Target, a mannose-6-phosphate isomerase-like protein of the cupin superfamily from Actinomycetota: MDGVIAAPEVFRVLFENDRVRVVEVHIEAGQRVAEHTHRRPSVVVVEQPARLRYHADVHFAGDVEPVAMAGDHSVGDSPGEAVAGLLWSDPVGPHVVENVDDHAFHAVRIELKDVPGETARRHEAEV

Starting binder, a 64-residue minibinder of three helices: SEEELYELYRRIMRFLSAIRAGSSREEIESARDAAVDMIFRLAEAGQLPEMIQELQEMARRRRR

Predicted complex (target, then binder):
Amino acid sequence: MDGVIAAPEVFRVLFENDRVRVVEVHIEAGQRVAEHTHRRPSVVVVEQPARLRYHADVHFAGDVEPVAMAGDHSVGDSPGEAVAGLLWSDPVGPHVVENVDDHAFHAVRIELKDVPGETARRHEAEV
Amino acid sequence: SEEELYELYRRIMRFLSAIRAGSSREEIESARDAAVDMIFRLAEAGQLPEMIQELQEMARRRRR
Repeated sequence: MDGVIAAPEVFRVLFENDRVRVVEVHIEAGQRVAEHTHRRPSVVVVEQPARLRYHADVHFAGDVEPVAMAGDHSVGDSPGEAVAGLLWSDPVGPHVVENVDDHAFHAVRIELKDVPGETARRHEAEV
Repeated sequence: SEEELYELYRRIMRFLSAIRAGSSREEIESARDAAVDMIFRLAEAGQLPEMIQELQEMARRRRR
């Protein structure tokens, strides 16, 4: 389920045309975002970093050991020096994300609609 | 190149600022085209993920 559909309180469309969809992402401290996908490759601008924990396998009876790698790439790096906040995101399969920090996470995803041939054939990625 | 990465960042930030400020349609469209055209040009060349990764590396090294 697309993130804008699954969690409209987190994913807000700022702009959309035939080439891009620009989505604002705001995850409050402690907020767990419902299971969702991102089907398009994206340039991500992180405006307020936070520690994020990803749960890719939420249908098991217990927690799968959280993969700290997601928190690693958004851990308190200070993009306050401008360009450090740019990230690339391949398409992402179903996942749950949780902000485990004490402040909000805020970012913008620029989803690319017109990238030739790769998006639909390359599945499962991350936030 | 570092200058291309900085230019890309600047174009993206101009676009986002224009949307949020409620700038004229012409300014939003101009900023959008500048950013989006550069994004797609770099993406088609296969360079964009690598360039962004290099930007993250430089930022980590400049952090105190």

The site lies mainly on the target's β-strands. Binder helix 1 rests on hydrophobic target residues including V22, V45 and V108, helix 2 runs past the target's F15, R19 and L112, and helix 3 covers its L86, L87 and W88. Every structure and binding effect here is computed rather than measured. Mutations always refer to the binder, and each design is compared with the running best, initially the starting sequence.

## Design 1

Swapping in A43R+P49L+Q56N is predicted to weaken binding. R43 gains a salt bridge to target D114, but L49 gives up proline's contact with target W88, and N56 loses glutamine's hydrogen bond to the target's L86 backbone. The loosening of helix 3 may outweigh the new charge pair.

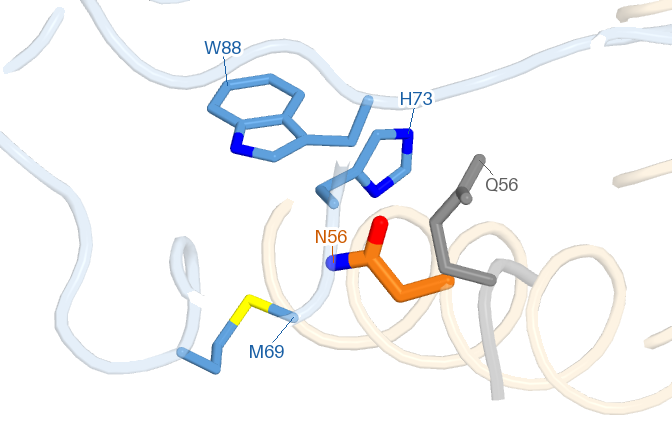
Q56N near target M69, H73 and W88, with the old binder overlaid on the new pose; old side chains are gray, new ones orange and target residues blue. Only one of the repeated predictions is pictured each time, with dashes for its possible hydrogen bonds; only those that persist from model to model count as bonds in the text.

## Design 2

Should L16N+R32K+R60L be adopted, the model expects the target to be held more weakly. N16 trades leucine's packing on target V108 for contact with V45 and a hydrogen bond to E47. K32 still touches target F15, and position 60 stays clear. An amide probably suits the hydrophobic patch less well than leucine.

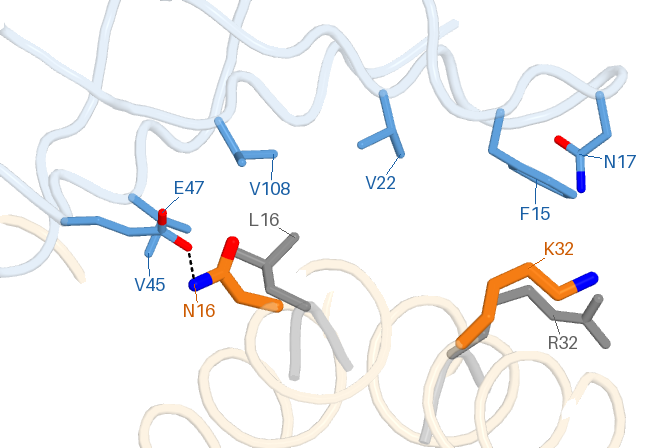
L16N and R32K with target F15, V45, E47 and V108.

## Design 3

Predicted affinity for Y9F+V36D+Q56L is severely compromised. No reliable pose emerges, so we can only reason from the old contacts. V36 sat against target R19 and V20, where a carboxylate could be costly to bury, and leucine cannot make Q56's side-chain hydrogen bond. Y9F, beside target L86, is chemically the mildest change.

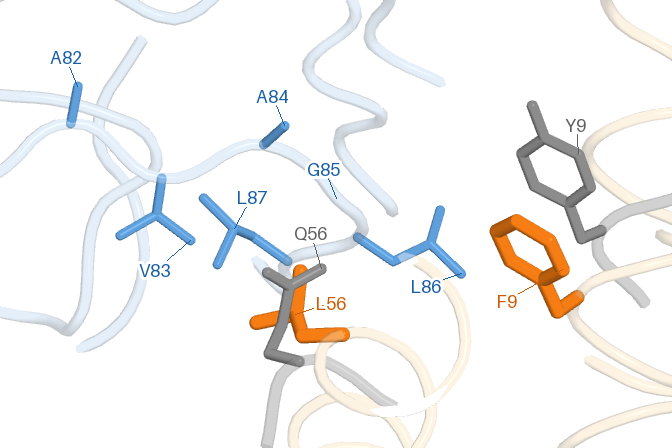
Q56L and Y9F beside target V83, L86 and L87.

## Design 4

In the model, V36A+E44N+L48N seems to hurt binding badly. Again the pose is uncertain. E44 only grazed the target, so the likelier causes are shrinking V36 over target V20 and putting a polar group where L48 met target W88.

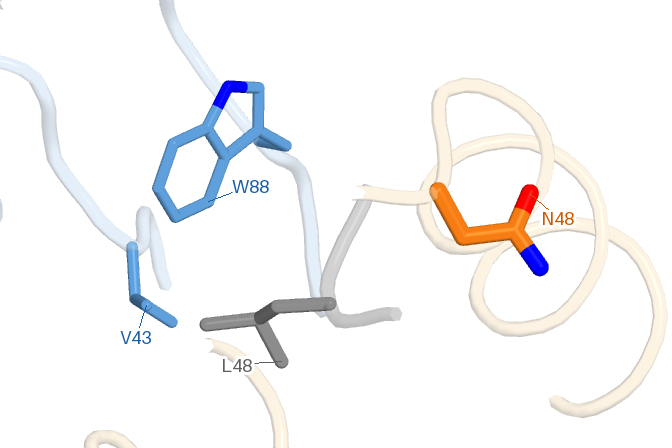
L48N overlaid on the earlier pose, with target V43 and W88.

## Design 5

Swapping in Y9M+D37E+I39Y leaves a far weaker predicted binder. With no trustworthy pose, any explanation is tentative. Tyrosine may be too bulky where I39 fitted against target I110 and L112, and the longer E37 may misalign the salt bridge to target R19.

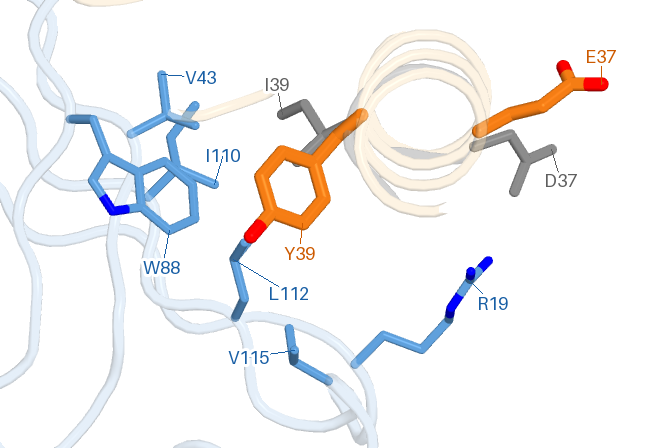
I39Y and D37E overlaid on the earlier pose, with target R19, I110 and L112.

## Design 6

With Y9E+L16Y+D37Y, the computed grip on the target loosens. E9 hardly reaches target L86, and Y37 forfeits the salt bridge to target R19. Y16 keeps target V108 and adds a hydrogen bond to H106, but the binder shifts, losing its links from R20 to target E24 and from Q56 to the target backbone.

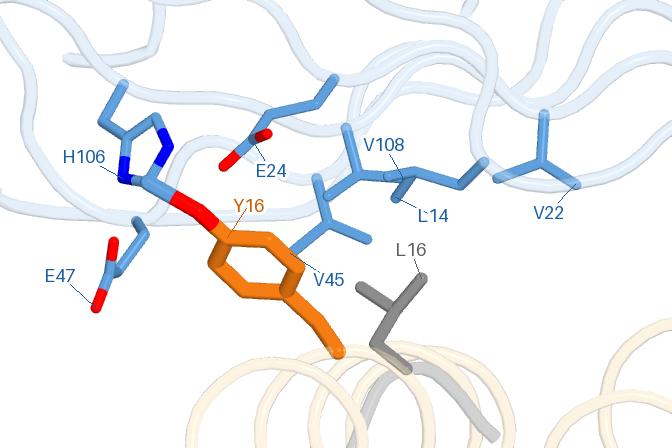
L16Y among target E24, H106 and V108.

## Design 7

Predicted affinity for Y6R+L48V+P49V is reduced. R6 and V49 keep their predecessors' partners, target V83 and W88. The shorter V48 no longer reaches W88, which suggests that being hydrophobic is not enough here: length matters too.

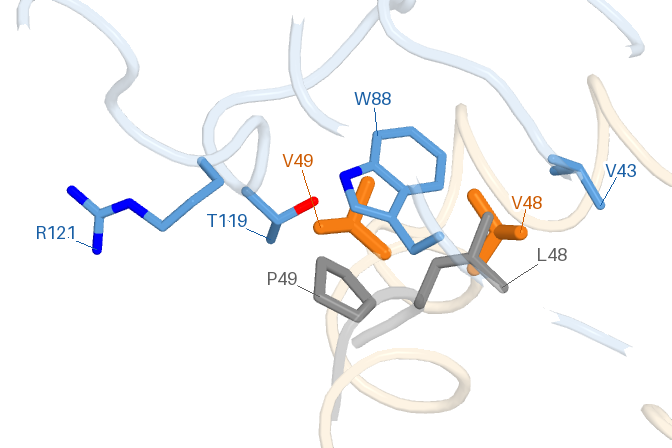
L48V and P49V with target V43 and W88.

## Design 8

F15L+R32Y+P49I seems to hurt modelled binding. The binder's F15 lay against the target's F15 and V22, and leucine holds neither. Y32 adds packing on target V20 and a hydrogen bond to N17, while I49 stays on target W88. The pose moves, however, and binder Q56 loses its hydrogen bond. The missing aromatic ring is a plausible cause.

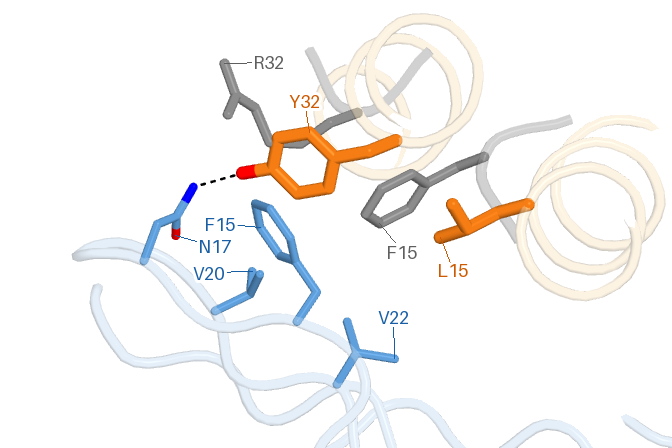
R32Y and F15L with target F15, N17, V20 and V22.

## Design 9

Swapping in Y9F+R32S+I52L is predicted to strengthen binding. F9 keeps target L86, and L52 remains on target L86, L87 and W88. S32 exchanges arginine's contact with target F15 for a hydrogen bond to N17. Binder I12, M13 and F15 all gain packing, so a smaller residue at 32 may let helix 1 settle closer, though no mutation is tested alone. This becomes the running best.

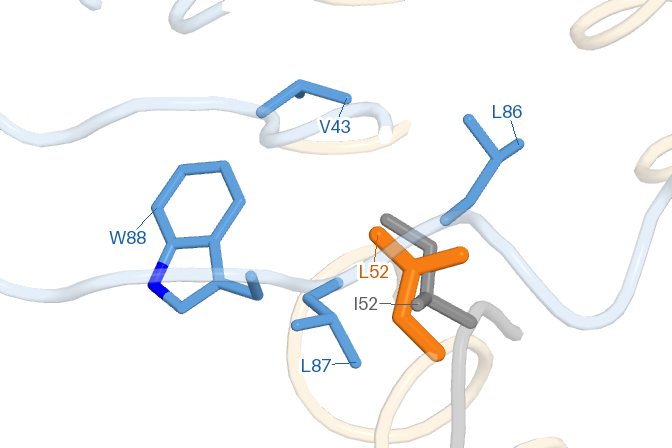
I52L against target V43, L86, L87 and W88.

## Design 10

Should F9Y+E29D+E44G be adopted, the target is expected to be held about equally tightly. Y9 spreads onto target A82 and V83, while D29 loses the hydrogen bond to target N17 and G44 leaves target P116. Gains and losses may cancel, and the running best stands.

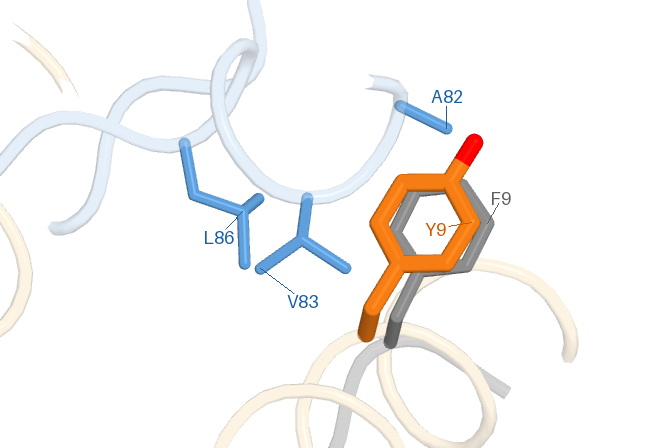
F9Y with target A82, V83 and L86.

## Design 11

Predicted affinity for I28V+F40R+L52E is essentially unaltered. V28 still meets target F15. R40 pairs with target D114 but approaches the like-charged R19, and E52 retains only target W88 from leucine's patch. The pose shifts, perhaps compensating for the lost packing. These mutations are not kept.

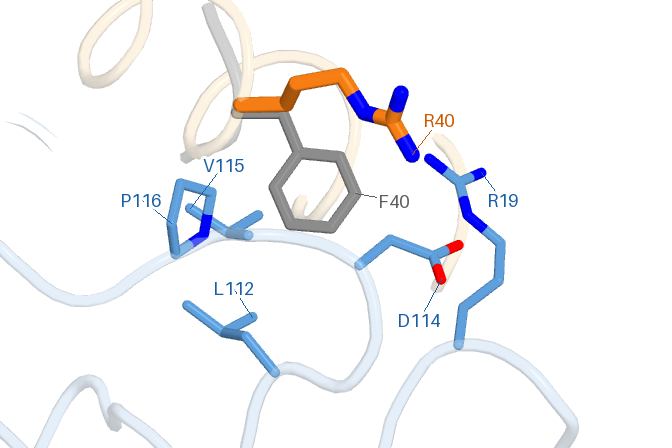
F40R among target R19, D114 and V115.

## Design 12

Y6R+S32D+F40Y seems to hurt binding in the prediction. Position 6 is off the interface, D32 keeps the hydrogen bond to target N17, and Y40 adds hydrogen bonds to the target backbone at R19 and D114. These contacts do not explain the decline.

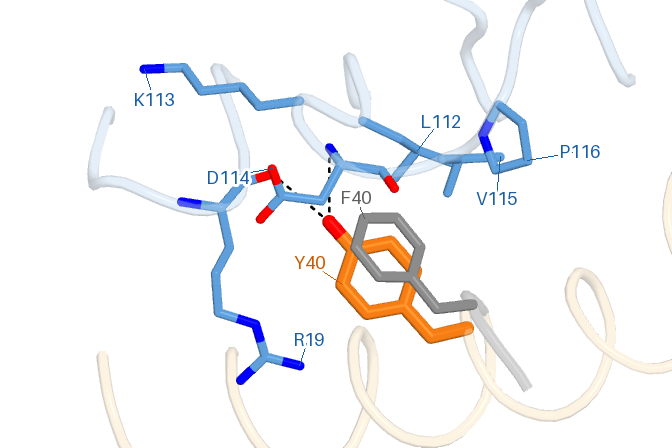
F40Y with target R19, L112, D114 and V115.

## Design 13

Swapping in R14A+Q56N+A59L gives a stronger predicted binder. Where Q56 now only rested on target L87, N56 packs on G85 and L86 and restores the hydrogen bond to the L86 backbone. L59 skims target V83 and L86, and A14 makes no steady contact. The same asparagine found no partner in design 1, so its value probably depends on its neighbours. All three mutations enter the running best.

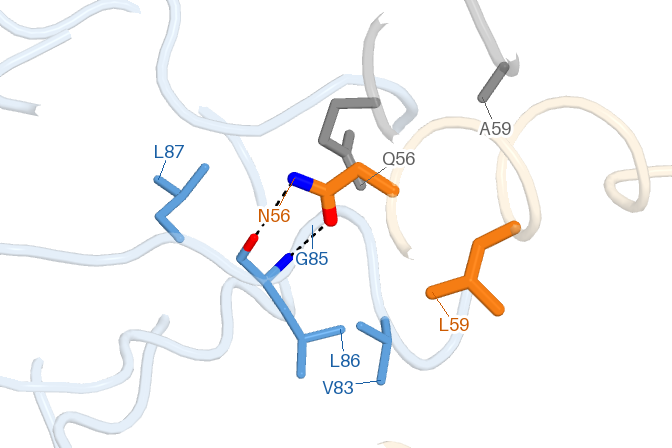
Q56N and A59L with target V83, G85, L86 and L87, the old binder overlaid on the new pose.

## Design 14

With S30R+F40L+A43R, the model holds the target more tightly. R43 reaches across target W88 and V115, which alanine was too short to cover, despite the nearby positive charge of target R122. Arginine's long chain can serve as a packing surface. L40 touches the target more lightly than phenylalanine did, possibly making room, and R30 has no steady partner. This is the new running best.

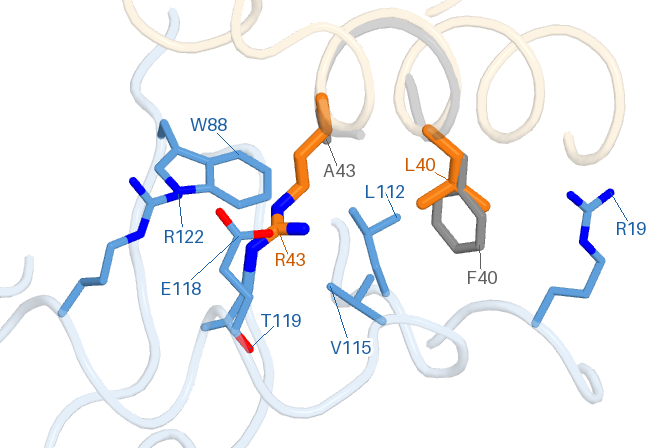
F40L and A43R with target W88, L112, V115 and R122, the old binder overlaid on the new pose.

## Design 15

Predicted affinity for F9L+R43Q+L59D is compromised. L9 loses target V83, Q43 loses target V115, and D59 leaves target L86, as does binder L55. Smaller or more polar side chains appear to cover this surface less well.

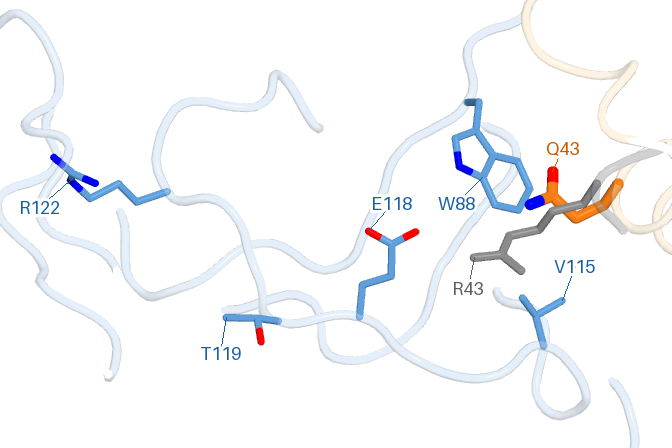
R43Q near target W88, V115 and R122.

## Design 16

L16W+R43K+L59E seems to hurt computed binding. K43 keeps arginine's packing and adds a salt bridge to target E118. W16, however, leaves target V45 and I110 for L14 and E47, and the binder shifts. L52, L55 and position 59 all lose target L86. The large indole may displace the binder, although the acid at 59 could also contribute.

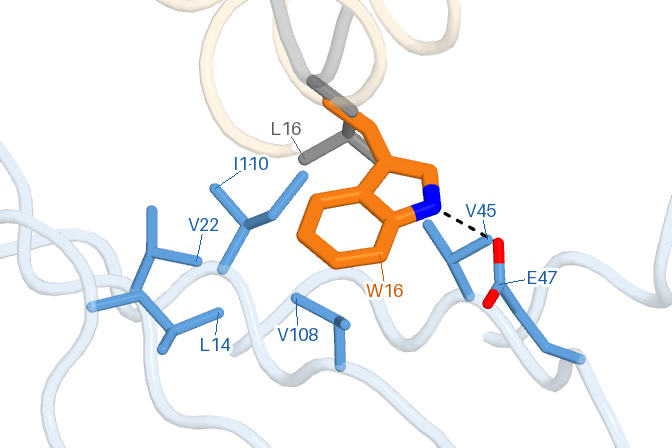
L16W among target L14, V45, E47, V108 and I110.

## Design 17

Swapping in I12T+V36S+L55A is predicted to weaken binding greatly. T12 and A55 lose their firm contact with target L86, and S36 only brushes the target's R19 and V20. Each mutation removes hydrophobic surface, and helix 1 loses packing elsewhere too. As in designs 3 and 4, replacing V36 accompanies a large drop.

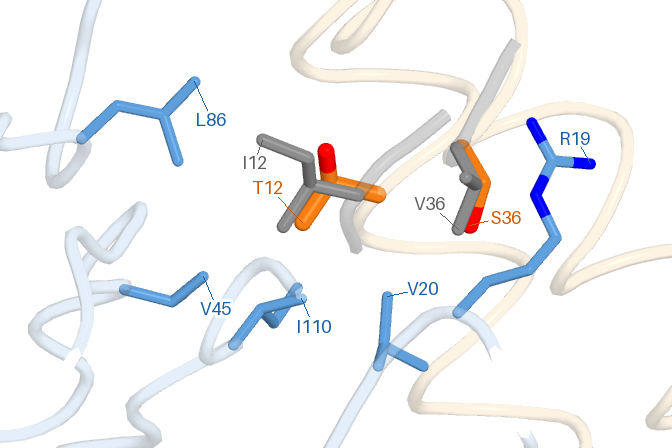
I12T and V36S with target R19, V20, V45 and L86, the old binder overlaid on the new pose.

## Design 18

Should S23R+E29D+L55V be adopted, the predicted hold stays about the same. R23 sits in a loop without target contact, D29 keeps the hydrogen bond to target N17, and V55 still covers target L86. These conservative interface changes seem tolerated but are not carried forward.

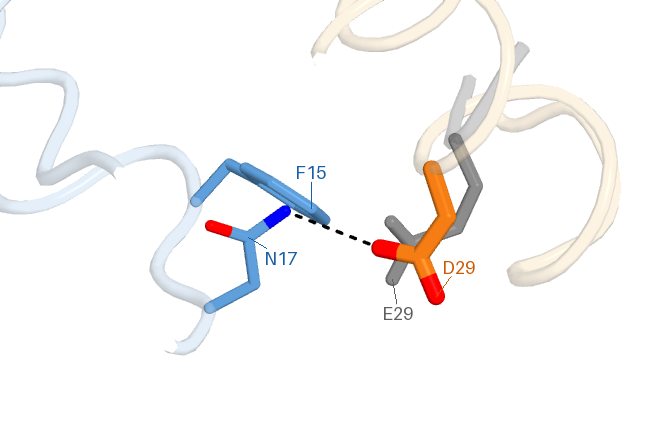
E29D beside target F15 and N17.

## Design 19

Predicted affinity for R25Q+L40F+L48Y falls sharply. Q25 loses arginine's hydrogen bond to the target's E16 backbone and most of its contact with target F15. F40 regains its earlier packing. Y48 touches target V43 and W88, but binder P49 comes off W88 and S32 loses target N17. Crowding by tyrosine and the lost anchor at 25 are both plausible causes.

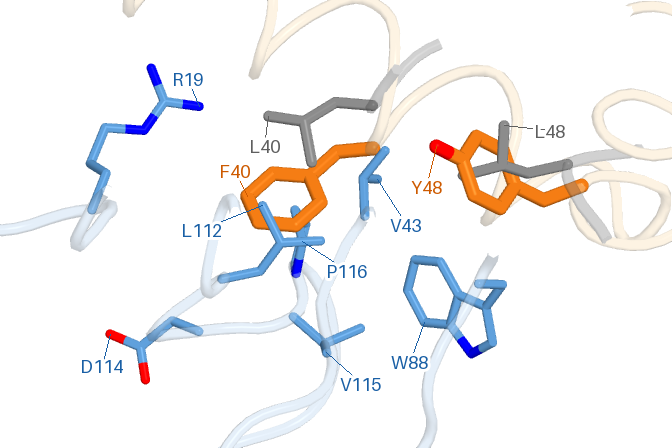
L40F and L48Y with target V43, W88, L112 and V115.

## What the target wants

The overall best is design 14, which carries Y9F+R14A+S30R+R32S+F40L+A43R+I52L+Q56N+A59L. It has a confidently modelled interface and is predicted to bind far better than the start.

Final sequence: SEEELYELFRRIMAFLSAIRAGSSREEIERASDAAVDMILRLREAGQLPEMLQELNEMLRRRRR

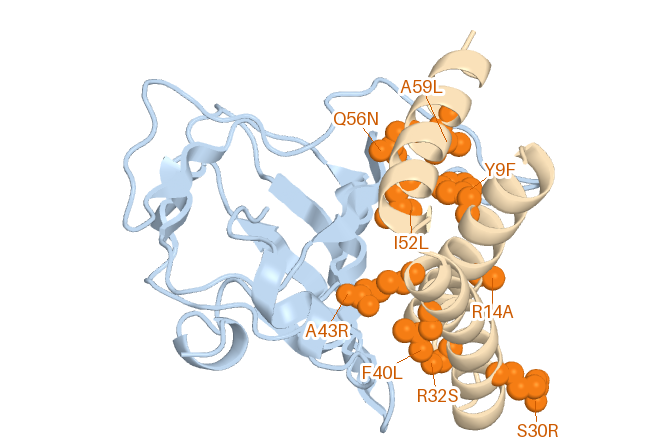
The final complex, with the target pale blue, the binder pale orange and side chains that differ from the start as orange spheres.

Because mutations came in groups, preferences at single positions are inferences. The predictions favor well-fitted hydrophobic side chains over the target's strands. On helix 1, that means an aromatic at 9 and isoleucine at 12 against target L86, phenylalanine at 15 against target F15 and V22, and leucine at 16 over target V45, V108 and I110. On helix 2, V36 and I39 cover target V20 and L112, and a long side chain at 43 reaches target W88. On helix 3, L48 and P49 meet W88, while L52 and leucine or valine at 55 cover target L86.

Polar partners complete the favored interface: binder R20 with target E47, R25 with the target's E16 backbone, an acid at 29 and serine at 32 with target N17, D33 and D37 with target R19, and N56 with the target's L86 backbone.

The predictions argue against shrinking or polarizing position 36, replacing leucine at 16 or 48 with either bulkier or more polar residues, and disturbing F15, D37 or P49. An extra hydrogen bond or salt bridge seldom appears to repay lost hydrophobic fit.